The target is a protein containing the C-terminal domain of the chromosomal replication initiator DnaA, and the binder is a nanobody.

Target sequence: MITAKFRTPRQNLLKRKPLFVDQDIINNLVSKVSKACNIDAKLITKKGRYRPQVLARNMCFYILHVHYKQKAAQIAPYFHRDRTTVLHGINTFVNDVEVVPFYMEQYTEVRSKIKIPKLYSENY

Starting nanobody: QVQLQESGGGLVQAGGSLRLSCAASGNSIDDYYVGWYRQAPGKEREFVAGILDDSTNYADSVKGRFTISRDNAKNTVYLQMNSLKPEDTAVYYCAALELEEFKWYWGQGTQVTVSS

Predicted structure:
Amino acid sequence: MITAKFRTPRQNLLKRKPLFVDQDIINNLVSKVSKACNIDAKLITKKGRYRPQVLARNMCFYILHVHYKQKAAQIAPYFHRDRTTVLHGINTFVNDVEVVPFYMEQYTEVRSKIKIPKLYSENY
Amino acid sequence: QVQLQESGGGLVQAGGSLRLSCAASGNSIDDYYVGWYRQAPGKEREFVAGILDDSTNYADSVKGRFTISRDNAKNTVYLQMNSLKPEDTAVYYCAALELEEFKWYWGQGTQVTVSS
């Protein structure tokens, strides 16, 4: 018989509450990424395959997914993309920062400037 | 904290196939980005394939020949390698990225040798 001394998988998922995200939070993040990557903020959200634009957009996807706890389907509409494109962008971003140290520096700069509330101690 | 153990390496003739396994313990693999990397003697380690949820990505040199997949029930990631070439000879490493901390966990590697 199992007592509740250990968290079940469902209890662990409930502990990982998604953060509130709206267009203002998206705009703020895009602005910070625009500055760190030296790319026009408008290009980050628009469609296109220009490499700096793609890197910056994928960085936004990664940050929203990992740090703001948004599922890819929740991120996608803000960037006029679908879920699969967002997931692929995150996958590509991980590989890009592994290979190119300058991209890791850009991510680290953005990460230091965003305020991410802690799950258990944050007022939302 | 995840521990990774690769298996399935060995000697195979050119044109042959091999399936590598990356068994994870200590944590569920479905919360991680998982990649396969390889390193040939005297060369830098290179990306082979990566998976996050149902999204996969491949190095150009292996596209169409290699397939990465994940079985969350078995907490295992696979690399199916078909149409193997001598150039694929390397030690293959499984790696998991803990996304929030951006921390990599690496397996010990498995040798794949493709004879001409």

Residues are numbered sequentially along each chain, without an antibody numbering scheme. All structures and changes in binding described here are computed, not measured.

The starting design sits along the target's helices. In CDR2, Leu52 lies against the target's Leu87 and Ile90, Asp54 forms a salt bridge with its Arg83, and Ser55 touches its Leu87 while making a backbone hydrogen bond to its Asn91. Tyr33 of CDR1 joins Leu97 and Trp104 of CDR3 around target Val94, and framework Phe47 rests on target Asn95. CDR3's Leu99 and Phe102 meet target Tyr62, while Glu100 pairs with target Lys69.

What happens when the nanobody's tyrosine 33 goes to asparagine and serine 55 to threonine?

Predicted binding is much weaker. The variant has no reliable placement on the target, so its contacts are unknown. Asparagine gives up the ring that covered target Val94, and threonine adds a branch near target Leu87 and Asn91. Either could be responsible.

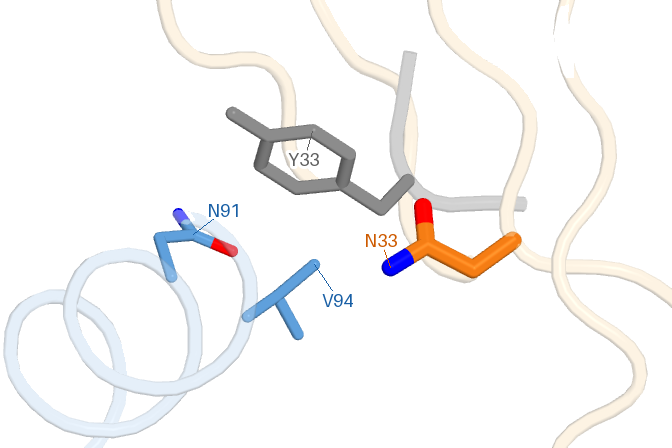
Tyrosine 33 to asparagine near target Asn91 and Val94, with the old side chain in gray, the new one in orange and target residues in blue. Throughout, dashed lines are the polar contacts of just the one model drawn; the text goes by what most predictions agree on, which may be fewer bonds.

What about threonine 56 to isoleucine with asparagine 57 to serine?

The pair is predicted to impair binding greatly, and no dependable complex emerges. Both original CDR2 residues only graze target His88 and Asn91, with Asn57 also brushing target Thr92. Such light contacts do not explain the loss.

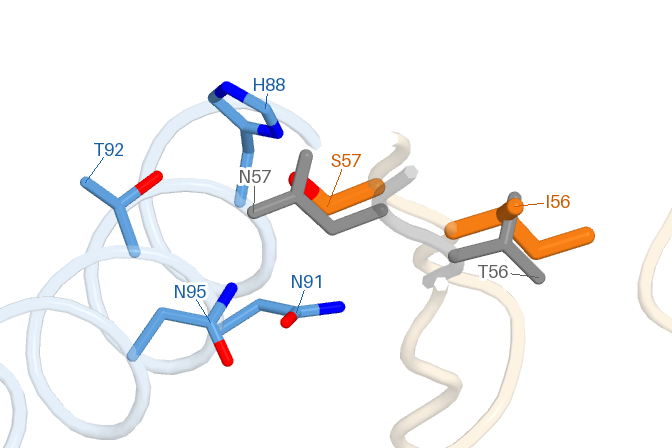
Threonine 56 to isoleucine and asparagine 57 to serine, with target His88, Asn91, Thr92 and Asn95.

How does the design respond to serine 55 to asparagine, leucine 97 to glutamate and leucine 99 to valine?

Predicted binding is sharply reduced, and the pose is uncertain. Glutamate would bring a charge beside the nonpolar target Val94, and valine may be too short to reach target Tyr62 and Val66 as leucine does. The enlarged position 55 could also contribute.

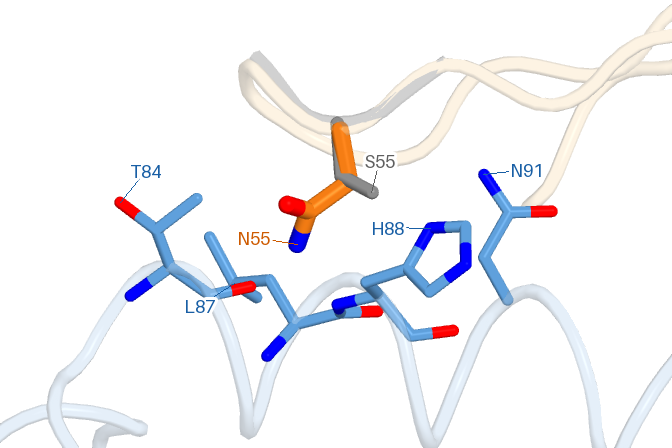
Serine 55 to asparagine, laid onto the earlier pose, with target Thr84, Leu87, His88 and Asn91.

What follows from aspartate 31 to threonine, serine 55 to arginine and leucine 97 to phenylalanine?

This variant has far weaker predicted binding and finds no convincing pose. Asp31 of CDR1 only skims target Arg16, so crowding at the other sites seems more likely: arginine near target Leu87 and Asn91, or phenylalanine against target Val94.

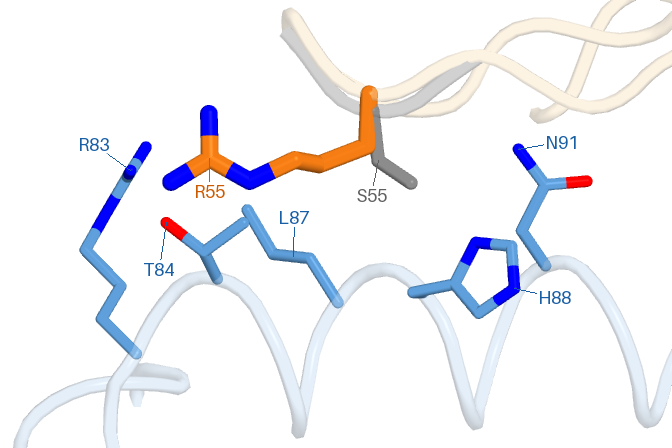
Serine 55 to arginine, laid onto the earlier pose, with target Arg83, Thr84, Leu87, His88 and Asn91.

What does serine 55 to glutamine do alone?

It is predicted to impair binding. Gln55 still touches target Leu87, but the backbone hydrogen bond to target Asn91 disappears, as does the salt bridge from Asp54 to target Arg83. In exchange, framework Arg45 pairs with target Glu98, and Asn57 settles against target Asn91. A small residue at 55 probably helps seat CDR2, which fits every replacement tried there.

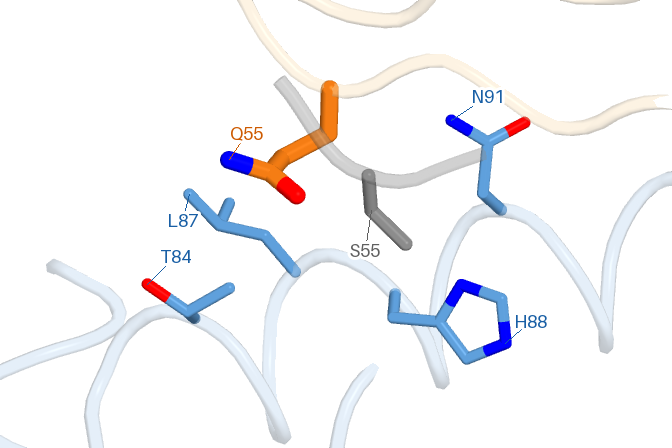
Serine 55 to glutamine, with target Thr84, Leu87, His88 and Asn91.

And tryptophan 104 to valine?

Predicted binding is greatly reduced, with no trustworthy pose. This CDR3 tryptophan lies across the target's Val94 and Glu98 and hydrogen-bonds to the glutamate. Valine has neither the broad face nor the donor group, which probably accounts for the loss.

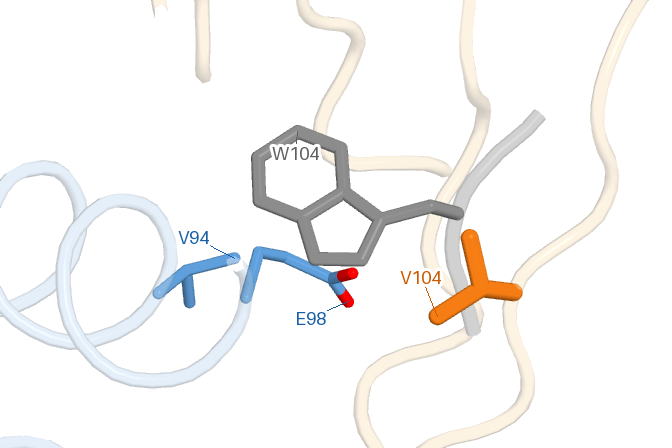
Tryptophan 104 to valine, with target Val94 and Glu98.

What comes of tyrosine 33 to phenylalanine, leucine 97 to phenylalanine and leucine 99 to tyrosine?

Together they are predicted to impair binding severely, leaving the placement unresolved. Position 33 loses its hydroxyl, and rigid rings replace the leucines that fit against target Val94, Tyr62 and Val66. The rings may need too much room, though no substitution is isolated.

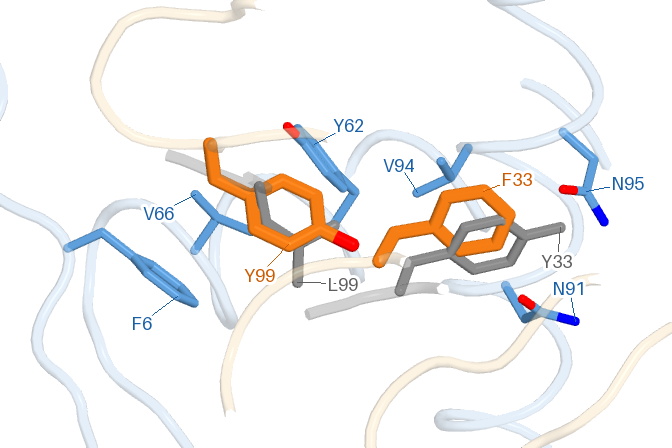
Leucine 99 to tyrosine and tyrosine 33 to phenylalanine, with target Phe6, Tyr62, Val66, Asn91, Val94 and Asn95.

How does aspartate 31 to threonine fare with tyrosine 33 to tryptophan?

Predicted binding is much stronger, and this becomes the best design so far. Trp33 keeps the contact with target Val94, spreads onto target Asn91, and hydrogen-bonds to that asparagine, including its backbone. Leu52 now reaches the same asparagine, and framework Tyr37 and Arg45 engage target Glu98. Thr31 has no lasting contact. The larger ring and its NH donor are the likelier cause, although the substitutions come as a pair.

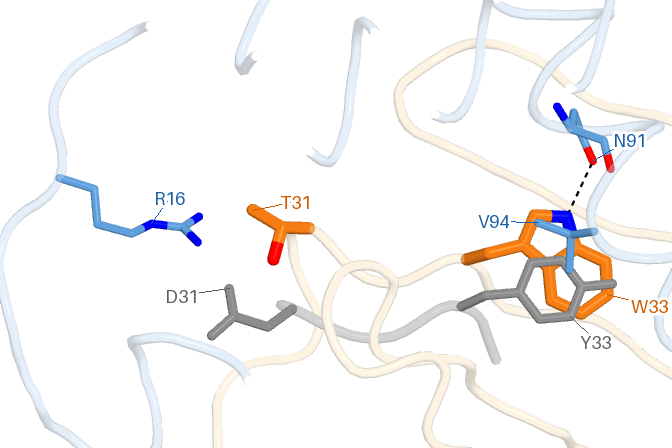
Tyrosine 33 to tryptophan and aspartate 31 to threonine, with target Arg16, Asn91 and Val94.

What is the effect of aspartate 30 to glutamate?

Predicted binding is essentially unchanged, and the substitution is not kept. Neither acid at this CDR1 position holds a steady contact. Trp33 loses its bond to the backbone of target Asn91, at no evident cost.

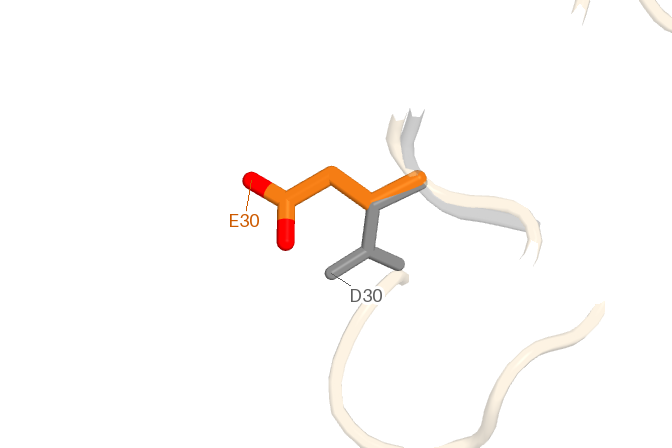
Aspartate 30 to glutamate, with no target residue close enough to draw.

What if leucine 97 goes to tyrosine, leucine 99 to tryptophan and glutamate 100 to proline?

Predicted binding is far weaker than for the best design so far, and the pose cannot be trusted. Bulky rings replace the leucines at target Val94, Tyr62 and Val66. Proline also removes the salt bridge to target Lys69 and constrains the CDR3 backbone. Any of these could unseat the loop.

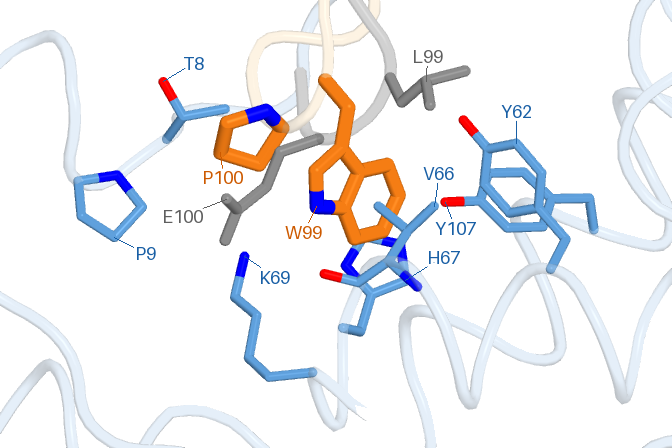
Leucine 99 to tryptophan and glutamate 100 to proline, laid onto the earlier pose, with target Pro9, Tyr62, Val66, Lys69 and neighbours.

What does aspartate 53 to glutamate bring?

It is predicted to improve binding and is carried forward. This CDR2 residue stays against target Leu87 but trades a salt bridge with target Arg83 for a hydrogen bond to target His65. The extra carbon apparently lets it reach a better partner, even though Gly50 loses a backbone hydrogen bond to target Asn91.

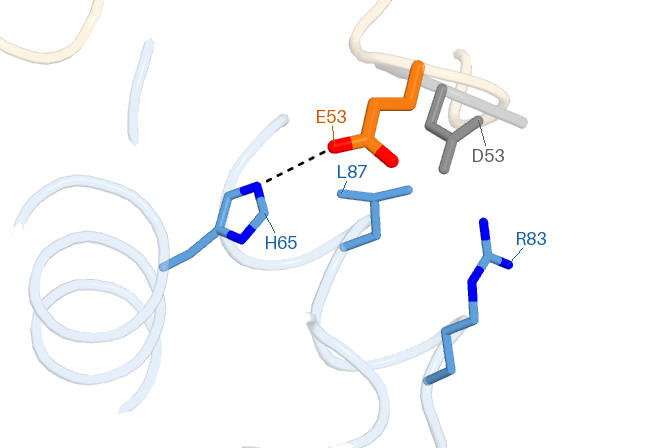
Aspartate 53 to glutamate, with target His65, Arg83 and Leu87.

Does phenylalanine 102 to methionine make a difference?

Predicted binding is about the same, so phenylalanine stays. Methionine keeps the contacts with the target's Tyr62, Met104 and Tyr107 and loses the one with its Val97. A long, flexible nonpolar chain seems able to substitute for the ring.

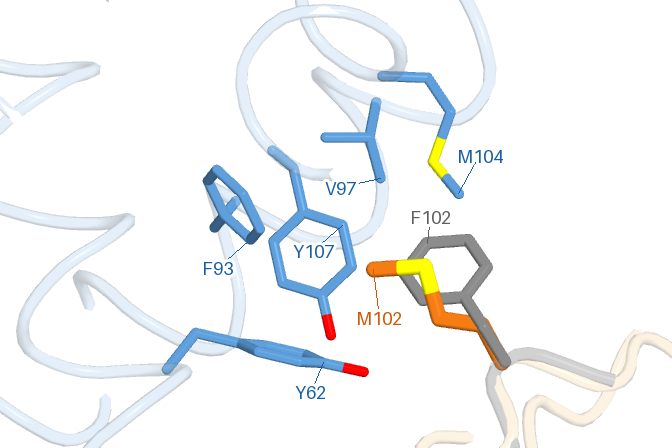
Phenylalanine 102 to methionine, with target Tyr62, Phe93, Val97, Met104 and Tyr107.

What about threonine 56 to glutamate?

This leaves predicted binding roughly unchanged and is not adopted. Either residue only brushes target His88 and Asn91, so the added charge appears to have little to act on.

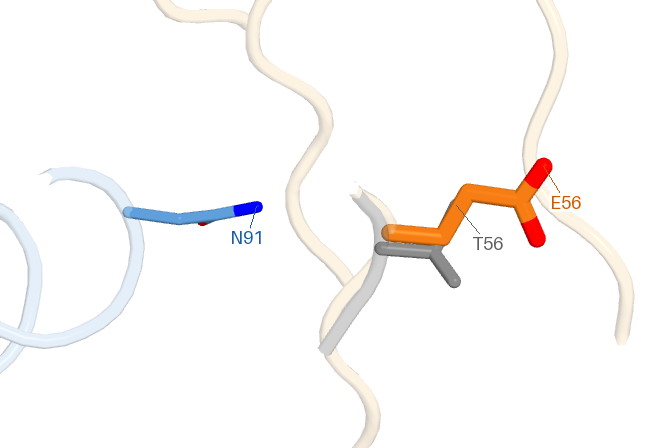
Threonine 56 to glutamate, with target Asn91.

What results from aspartate 30 to glutamate, threonine 31 to aspartate and leucine 97 to asparagine?

Predicted binding is improved, and all three enter the best design so far. Glu30 makes no steady contact, the restored Asp31 grazes target Lys15, and Asn97 rests on target Val94 as leucine did. Elsewhere, Gly50 regains its bond to target Asn91, Phe102 reaches target Val94, and Trp104 hydrogen-bonds to target Glu98. The compact asparagine may let its neighbours settle closer, but the credit cannot be assigned to it alone.

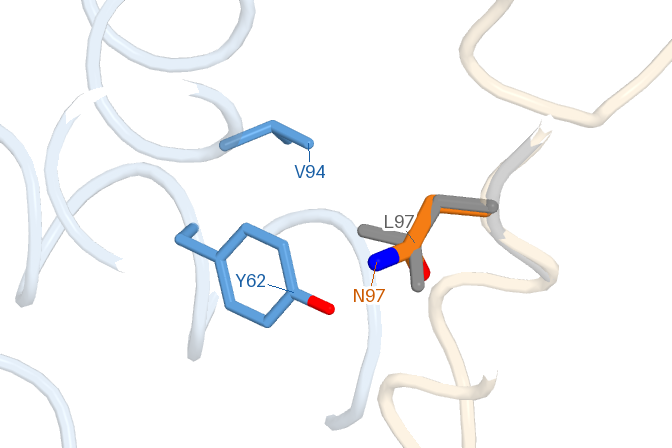
Leucine 97 to asparagine, with target Tyr62 and Val94.

How do isoleucine 51 to leucine and phenylalanine 102 to isoleucine compare?

Predicted binding is weaker. Position 51 in CDR2 remains marginal to target Asn91. Ile102 keeps the target's Tyr62 and Met104 and touches its Tyr107, but lets go of its Val94 and Val97. Gly50, Leu99 and Glu100 also lose interactions with target Asn91, Tyr62 and Arg16, respectively. Branched isoleucine may fill this patch less well than phenylalanine or methionine, though Leu51 could share the blame.

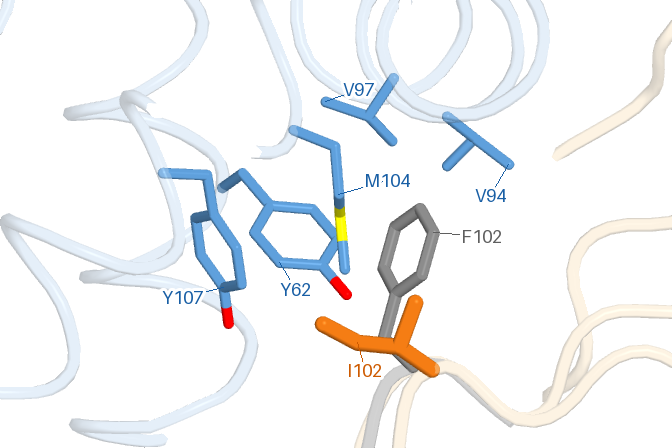
Phenylalanine 102 to isoleucine, with target Tyr62, Val94, Val97, Met104 and Tyr107.

What happens with aspartate 31 to glycine, tryptophan 33 to methionine and asparagine 57 to aspartate?

Predicted binding is much reduced, and the nanobody adopts a different pose. Met33 lies against the target's Leu87, Ile90 and Asn91, without tryptophan's hydrogen bonds or its contact with target Val94. Position 57 moves from target His88 to target Thr84 and Leu87, and Gly31 has no steady partner. Losing the tryptophan is a plausible cause, though it is not isolated.

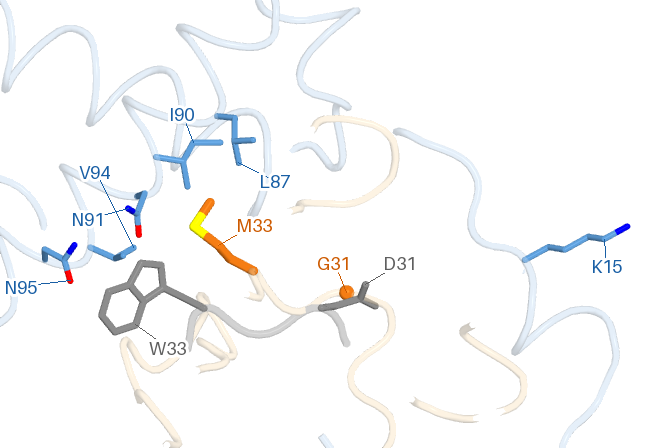
Tryptophan 33 to methionine and aspartate 31 to glycine, with target Lys15, Leu87, Ile90, Asn91, Val94 and Asn95.

What about the nanobody's glutamate 98 to tyrosine, leucine 99 to valine and glutamate 100 to leucine?

These are predicted to impair binding heavily, and no reliable complex forms. The nanobody's Glu98 has no lasting contact to lose, but its Glu100 forms salt bridges with target Arg16 and Lys69, which leucine cannot. Valine also shortens the side chain facing target Tyr62 and Val66. Both losses may matter.

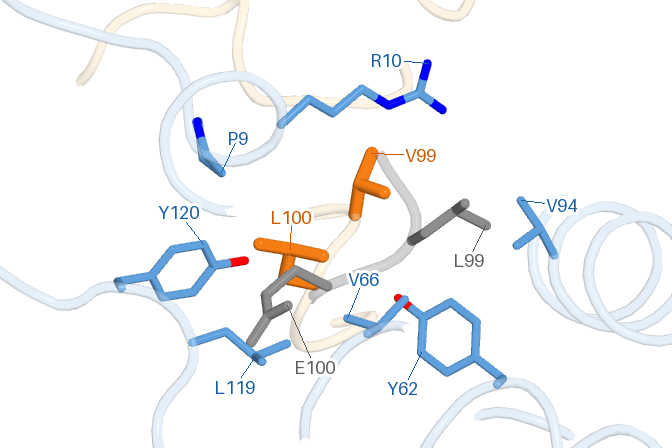
Glutamate 100 to leucine and leucine 99 to valine, with target Pro9, Arg10, Tyr62, Val66 and other nearby residues.

What does asparagine 97 to histidine do?

Predicted binding is far weaker, and the pose shifts. His97 stays on target Val94 and adds a hydrogen bond to target Tyr62. However, Tyr37 and Gly50 lose their bonds to target Asn95 and Asn91, and Phe102 leaves target Val94 while picking up target Tyr107. The ring probably displaces its neighbours, consistent with the poor predictions whenever position 97 carries one.

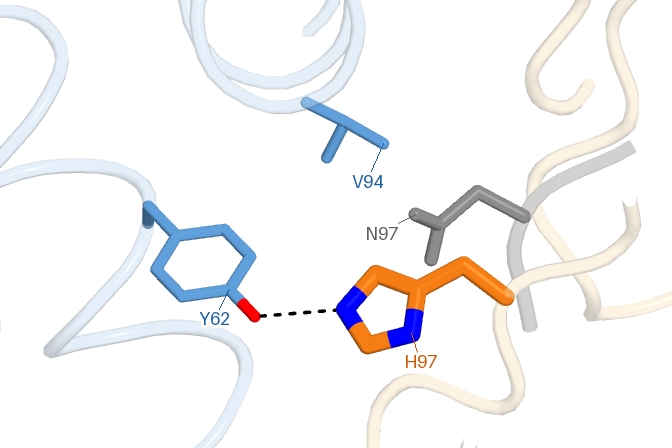
Asparagine 97 to histidine, with target Tyr62 and Val94.

The best design overall combines aspartate 30 to glutamate, tyrosine 33 to tryptophan, aspartate 53 to glutamate and leucine 97 to asparagine. Its interface is modelled with confidence, and its predicted binding is much stronger than that of the starting design.

Final nanobody: QVQLQESGGGLVQAGGSLRLSCAASGNSIEDYWVGWYRQAPGKEREFVAGILEDSTNYADSVKGRFTISRDNAKNTVYLQMNSLKPEDTAVYYCAANELEEFKWYWGQGTQVTVSS

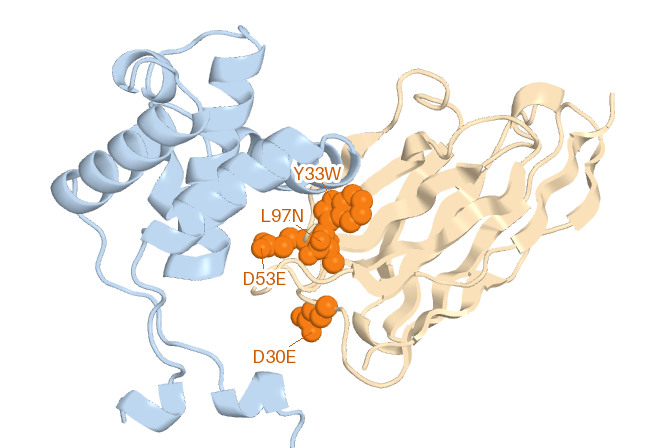
The whole final complex, with the target in pale blue, the nanobody in pale orange and side chains that differ from the start as orange spheres.

The predictions favor a binder that grips the target's helical stretch from Leu87 to Glu98. Tryptophans at binder positions 33 and 104 supply both a broad face on target Val94 and hydrogen bonds to target Asn91 and Glu98, respectively, with support from framework Tyr37, Arg45 and Phe47. In CDR2, they favor Leu52 on target Leu87 and Ile90, glutamate at 53 reaching target His65, Asp54 paired with target Arg83, and a small serine at 55. In CDR3, they favor compact asparagine at 97, leucine at 99 against target Tyr62 and Val66, glutamate at 100 for target Arg16 and Lys69, and phenylalanine or methionine at 102. Binder positions 30 and 56 tolerate glutamate with little predicted effect.

The clearest changes to avoid, each predicted to weaken binding on its own, are glutamine at 55, histidine at 97 and valine at 104. Other large residues at 55, other rings at 97, smaller residues at 33, replacement of Leu99 and loss of the charge at 100 are also disfavored, though that evidence comes only from combined substitutions.